Client: The target is a DUF35 domain-containing protein from Pseudonocardia dioxanivorans: MSAVDLDGWLADPRGGPYWAALQDGRLVTPRCRSCGHRTSYLRWVCPACGARGEADWAETSGVGRVHSVTTQHRAPAGFDLEPPYQVALVELDDGPLVLAPVPPGAVVAIGDTVRVTTRDVPGLGRLISVGPRS

The starting minibinder is: GFDEDDEDFEILREARRRARSREFRRELEELYRQLRRAKRSGALSPFASPFIRNQAAALAAAQ

Co-folded model of the target and the binder:
Amino acid sequence: MSAVDLDGWLADPRGGPYWAALQDGRLVTPRCRSCGHRTSYLRWVCPACGARGEADWAETSGVGRVHSVTTQHRAPAGFDLEPPYQVALVELDDGPLVLAPVPPGAVVAIGDTVRVTTRDVPGLGRLISVGPRS
Amino acid sequence: GFDEDDEDFEILREARRRARSREFRRELEELYRQLRRAKRSGALSPFASPFIRNQAAALAAAQ
Repeated sequence: MSAVDLDGWLADPRGGPYWAALQDGRLVTPRCRSCGHRTSYLRWVCPACGARGEADWAETSGVGRVHSVTTQHRAPAGFDLEPPYQVALVELDDGPLVLAPVPPGAVVAIGDTVRVTTRDVPGLGRLISVGPRS
Repeated sequence: GFDEDDEDFEILREARRRARSREFRRELEELYRQLRRAKRSGALSPFASPFIRNQAAALAAAQ
């Protein structure tokens, strides 16, 4: 049985800053100090410029466009999602692509402008969510 | 890490192999395809692993 475990996620040295930022209502993605390129997770070698060294988590507005969507007819326990719900890949204006669920009651389409942000999940904390542009 | 990603995708592959209906298999295939696209594009943030694991569990329980 998979479990939700915010404390364990916060304790992870690589991913913990991502989770901590979400609890503050902020979305962060790694950014290369040398060229500004962003990725969805920390990379040792920057894929754009080749600089070596850990990129660091940097805040993003989360504004972007829907790249793809898939509708789910079953929902994971503990995420406060109710089927049917969508999971989207969003191409952020800053880059990169980001995976996020669309909350119940909202629907997006490929090409829509959205803002990836946070949503309170009772019993767990704030998680990533697709939201309206503004 | 990348080891978690491999394990997460194996969980989804196993659920797909065990799917009993065409509709359920199609749903799993579409999710799997989206997540593979995300992985190839470097788009899997720390959110991905807990989501994949819990979604796979929900899909398995529905059978």

Consultant: All structures and binding effects here are computed predictions, not measurements.

Client: The first candidate is Ser45Trp, at a binder loop residue that rests against the target's Ser40. How does it fare?

Consultant: It is far inferior to the starting design by the score. No reliable pose emerges, perhaps because the loop has no room for a bulky indole.

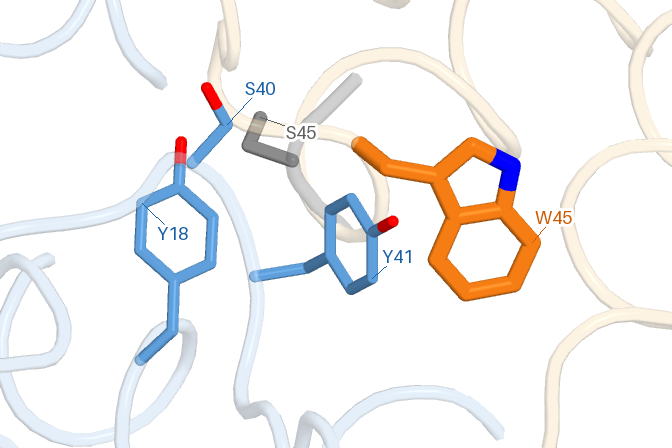
Ser45Trp near target Tyr18, Ser40 and Tyr41, with the old side chain gray, the new one orange and target residues blue. The close-ups each come from a single predicted structure, whose polar contacts are dashed; the description keeps to bonds found in a majority of the models.

Client: What about Phe47Trp? This phenylalanine in binder helix 3 sits among the target's Tyr18, Trp19, Phe79, Pro101 and Ile128.

Consultant: Predicted binding is much weaker, and the binder cannot be placed with confidence. Tryptophan is still aromatic but may be too large for this hydrophobic pocket.

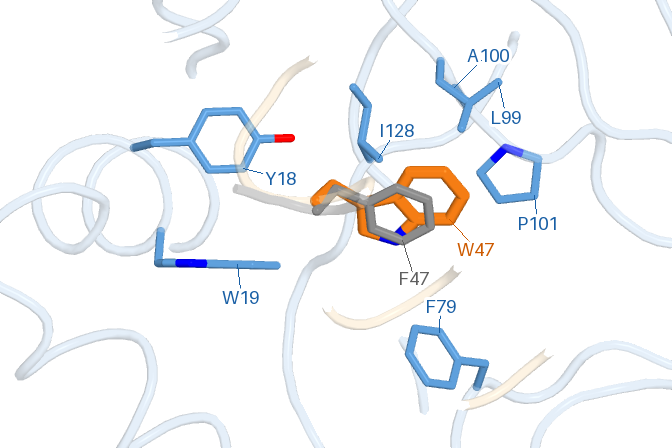
Phe47Trp among target Tyr18, Trp19, Phe79, Pro101 and Ile128.

Client: Gln55, also in helix 3, hydrogen-bonds to target Gln72, Tyr85 and the Arg74 backbone. What does Gln55Leu do?

Consultant: By the score it is far inferior, with no trustworthy pose. Leucine's side chain cannot form hydrogen bonds, so it probably leaves those polar partners unsatisfied.

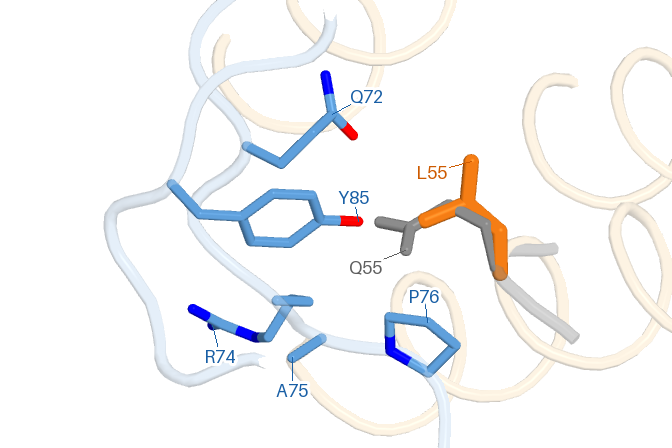
Gln55Leu laid onto the earlier pose, beside target Gln72, Arg74 and Tyr85.

Client: And Ala62Gly, where the end of helix 3 leans on the target's Arg74?

Consultant: Predicted binding is much weaker. The glycine backbone hydrogen-bonds to Arg74, but the pose shifts, and binder helix 2 loses contacts with target Thr70, Gln72 and Leu89. Glycine may loosen the helix end as well as removing a packing methyl.

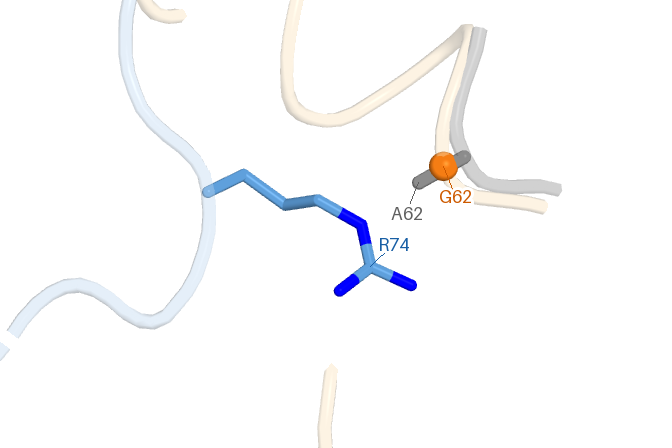
Ala62Gly beside target Arg74.

Client: How does Phe47Leu do in the pocket by target Trp19 and Phe79?

Consultant: It is far inferior by the score and yields no dependable pose. Hydrophobicity alone seems insufficient without the flat ring.

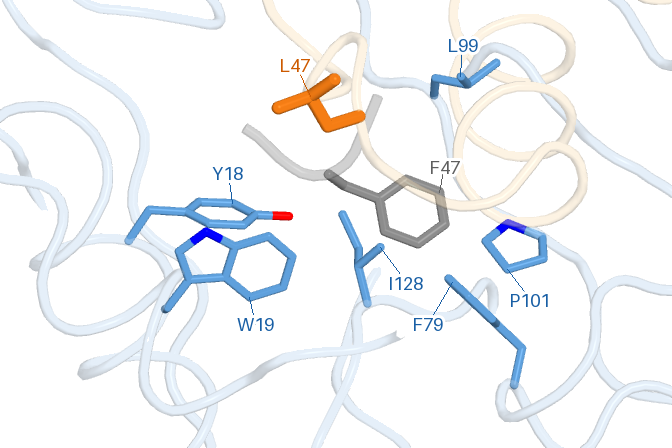
Phe47Leu laid onto the earlier pose, among target Trp19, Phe79 and Ile128.

Client: And Phe47Met, with a flexible chain in that pocket?

Consultant: Predicted binding is again much weaker, and the placement is uncertain. Methionine can bend to fit but probably cannot reproduce the ring's broad face.

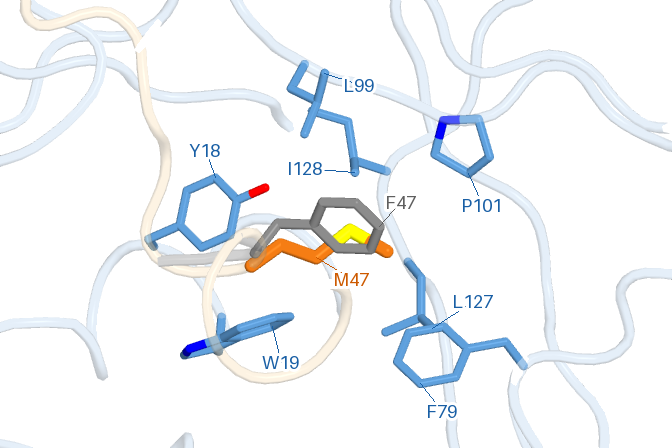
Phe47Met among target Tyr18, Trp19, Phe79 and Ile128.

Client: What about the short, branched side chain of Phe47Val, facing the same residues?

Consultant: That candidate is far inferior by the score, with no convincing pose. Valine would likely leave much of the pocket empty.

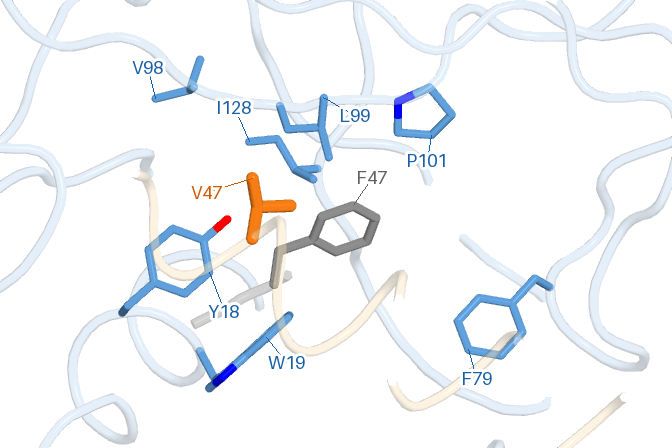
Phe47Val among target Trp19, Phe79, Pro101 and Ile128.

Client: Ser45Lys puts a charge in the loop beside target Ser40. What happens?

Consultant: Predicted binding is much weaker, and no clear pose forms. Lysine and tryptophan share little except being larger than serine, which suggests a lack of space.

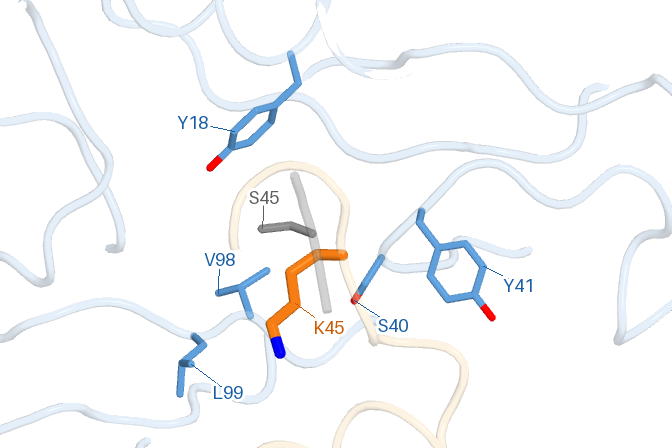
Ser45Lys near target Tyr18, Ser40 and Tyr41.

Client: In the same binder loop, Ala43 touches the target's Leu97. How does Ala43Phe compare?

Consultant: It is superior by the score and becomes the running best. The ring contacts target Tyr18, Thr29, Pro30, Trp57, Pro96 and Val98, while its backbone hydrogen-bonds to that of Leu97. It appears to fill a largely hydrophobic hollow beyond alanine's reach, outweighing a lost hydrogen bond from binder Gly42 to target Ser40.

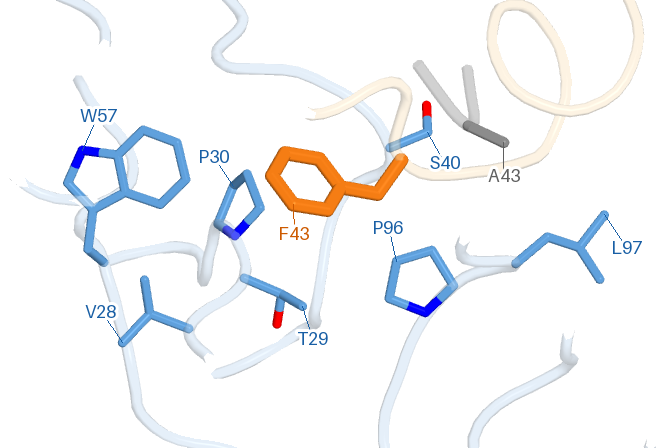
Ala43Phe among target Thr29, Pro30, Trp57, Pro96 and Leu97.

Client: With Phe43 in place, what about Leu31Met? This helix 2 leucine lies against target Gln72.

Consultant: Predicted binding is weaker than for the running best. Methionine keeps that contact, while binder Arg37 loses touch with target His67. The contacts offer no clear explanation.

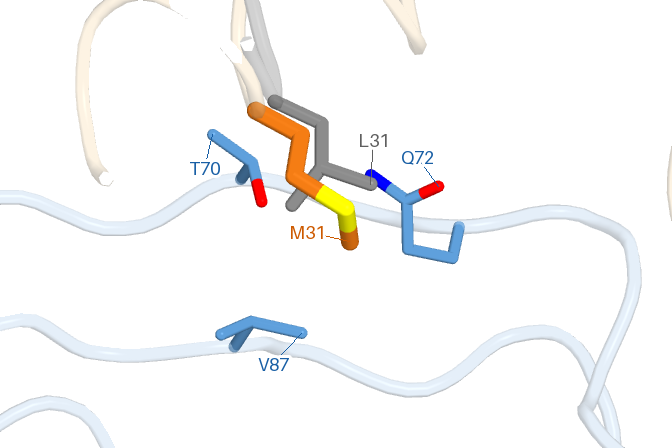
Leu31Met near target Thr70, Gln72 and Val87.

Client: Its neighbor Glu30 only grazes the target's Thr70. What comes of Glu30Thr?

Consultant: It is inferior by the score, even though the threonine settles against Thr70 and contacts appear elsewhere. Those gains do not account for the result; threonine's poorer fit to a helix might.

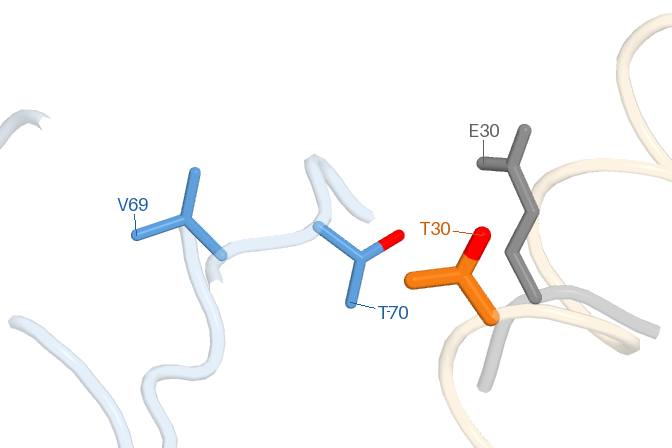
Glu30Thr beside target Val69 and Thr70.

Client: Gln34, in helix 2, hydrogen-bonds to target Ser68, Thr70 and the Val87 backbone, and also touches Leu89 and Leu99. How does Gln34Tyr fare?

Consultant: Its predicted binding is weaker. Tyrosine bonds to Ser68 and the Leu89 backbone and lies along Val69 and Thr70, but binder Glu27 loses its hold on target Gln72 and His73. The large ring may push that part of the helix away.

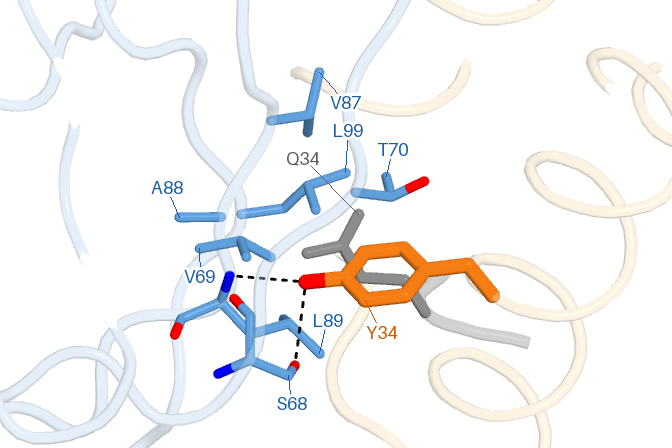
Gln34Tyr against target Ser68, Val69, Thr70 and Leu89.

Client: Phe47 in the running best touches target Trp19, Phe79, Pro101 and Ile128. What does Phe47Asn do?

Consultant: It is far inferior by the score. The binder adopts a different pose, in which the asparagine makes no lasting contact. A small polar amide presumably cannot anchor it in that hydrophobic pocket.

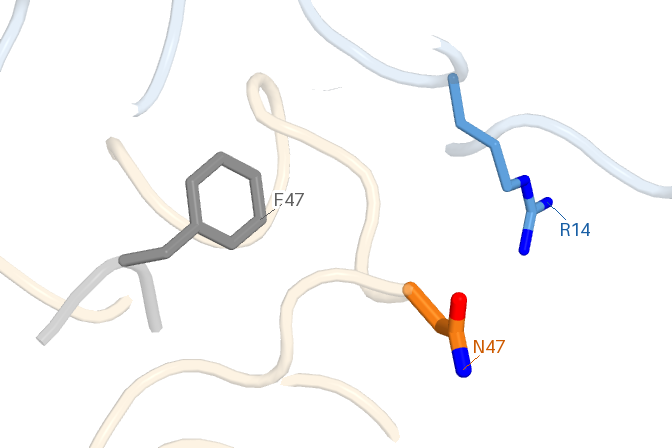
Phe47Asn near target Arg14, with the earlier binder laid onto the variant's pose.

Client: And Asn54Gln, where helix 3 meets target Pro76 and Phe79?

Consultant: Predicted binding is essentially unchanged, so Asn54 stays. Glutamine keeps both contacts and reaches target Val4, while binder Arg37 and Phe43 lose some packing. The site seems to accept either amide.

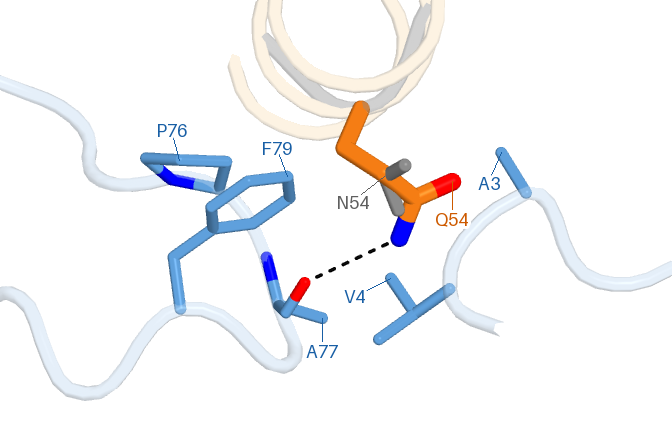
Asn54Gln near target Val4, Pro76 and Phe79.

Client: Gln34Leu changes the glutamine that bonds to target Ser68 and Thr70 and lies over Val87 and Leu89. What is the result?

Consultant: Predicted binding is stronger, and this becomes the running best. Leucine gives up the hydrogen bonds but packs against Val87 and Leu89. Binder Glu30 now bonds to target Thr70, and binder Leu31 reaches Val87. This strand surface seems to suit a compact hydrophobic side chain better than an amide or a large ring.

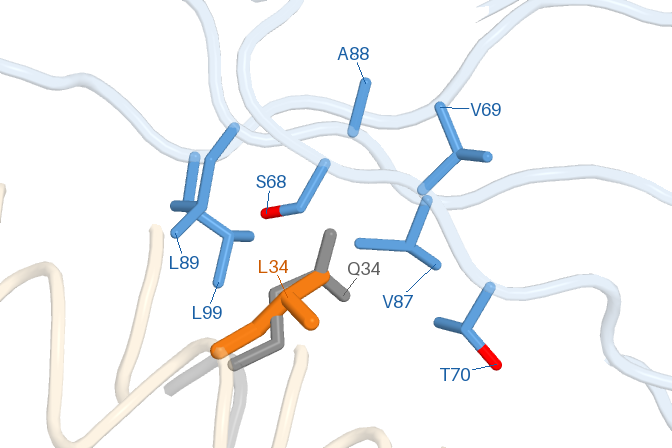
Gln34Leu over target Ser68, Thr70, Val87 and Leu89.

Client: With Phe43 and Leu34 kept, what about Glu27Phe? This helix 2 glutamate touches target Gln72 and hydrogen-bonds to the side chain and backbone of His73.

Consultant: By the score it is far inferior. The pose shifts, bringing the ring onto target Ser68 to Thr70, Val87 to Leu89 and Leu99, while binder Phe24 leaves target Arg74. Without its polar tether, the helix probably slides to bury the ring, at the expense of the overall fit.

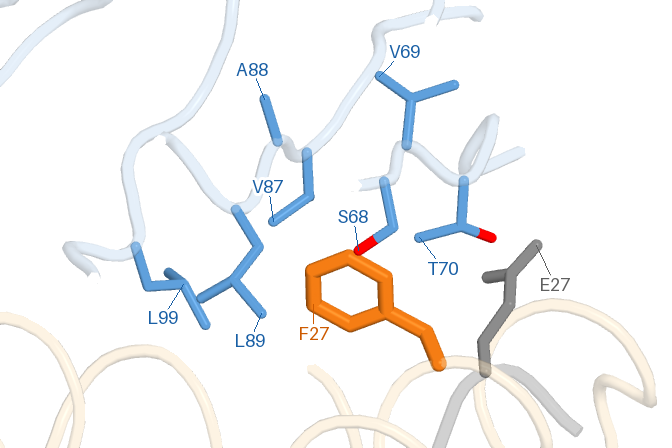
Glu27Phe near target Thr70, Val87, Leu89 and Leu99, with the earlier binder laid onto the variant's pose.

Client: Leu59, in helix 3, rests on the target's Arg74. How does Leu59Tyr compare?

Consultant: It is superior by the score and is kept. Tyrosine packs against Arg74 and Gln72, and hydrogen-bonds to Gln72 and the His73 backbone. A ring tipped with a hydroxyl likely suits this polar stretch because it offers both packing and bonding.

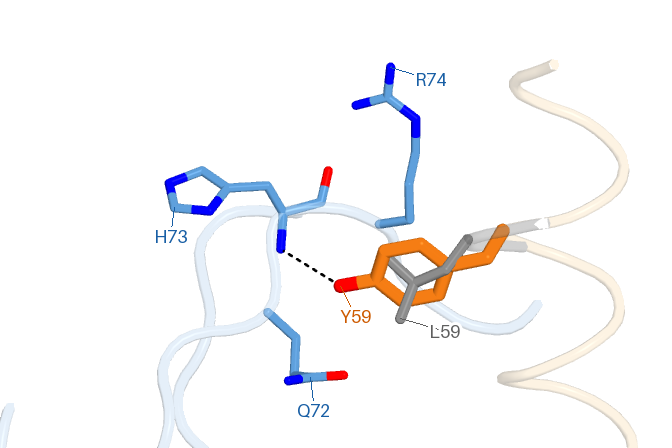
Leu59Tyr beside target Gln72, His73 and Arg74.

Client: Which design is best overall?

Consultant: The one combining Ala43Phe, Gln34Leu and Leu59Tyr. Its predicted binding is much stronger than the starting design's, and its interface is modelled with confidence. Its sequence is: GFDEDDEDFEILREARRRARSREFRRELEELYRLLRRAKRSGFLSPFASPFIRNQAAAYAAAQ

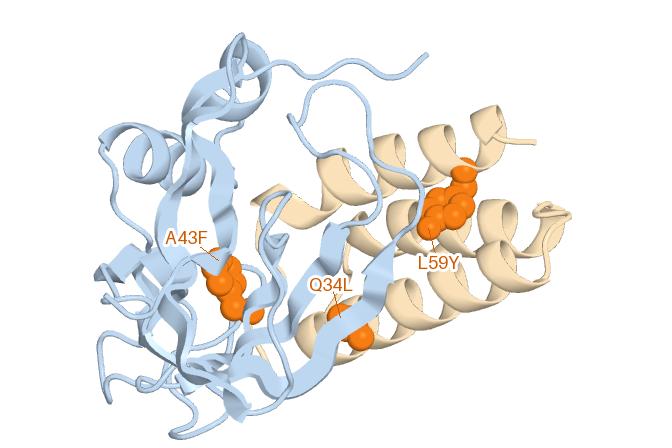
The final complex, with the target pale blue, the binder pale orange and the changed side chains as orange spheres.

Client: So what does this target want from a binder?

Consultant: The predictions favor hydrophobic anchors of matching shape: Phe47 in the pocket by target Trp19, Phe79 and Ile128, Phe43 in the hollow by Pro30 and Trp57, and Leu34 on the strands around Leu89. Binder Pro46, Pro50 and Phe51 also pack at the interface, though no swap tests them.

Along target Gln72 to Arg74, they favor hydrogen-bonding side chains, namely the binder's Glu27, Gln55 and Tyr59. They also prefer a small serine at binder position 45, along with Glu30, Leu31 and Ala62, while position 54 takes either amide.

They disfavor every tested replacement of Phe47, long or bulky side chains at 45, tyrosine at 34, glycine at 62, and hydrophobic swaps at 27 or 55 that remove hydrogen bonds. New contacts are less promising when they come with a displaced helix.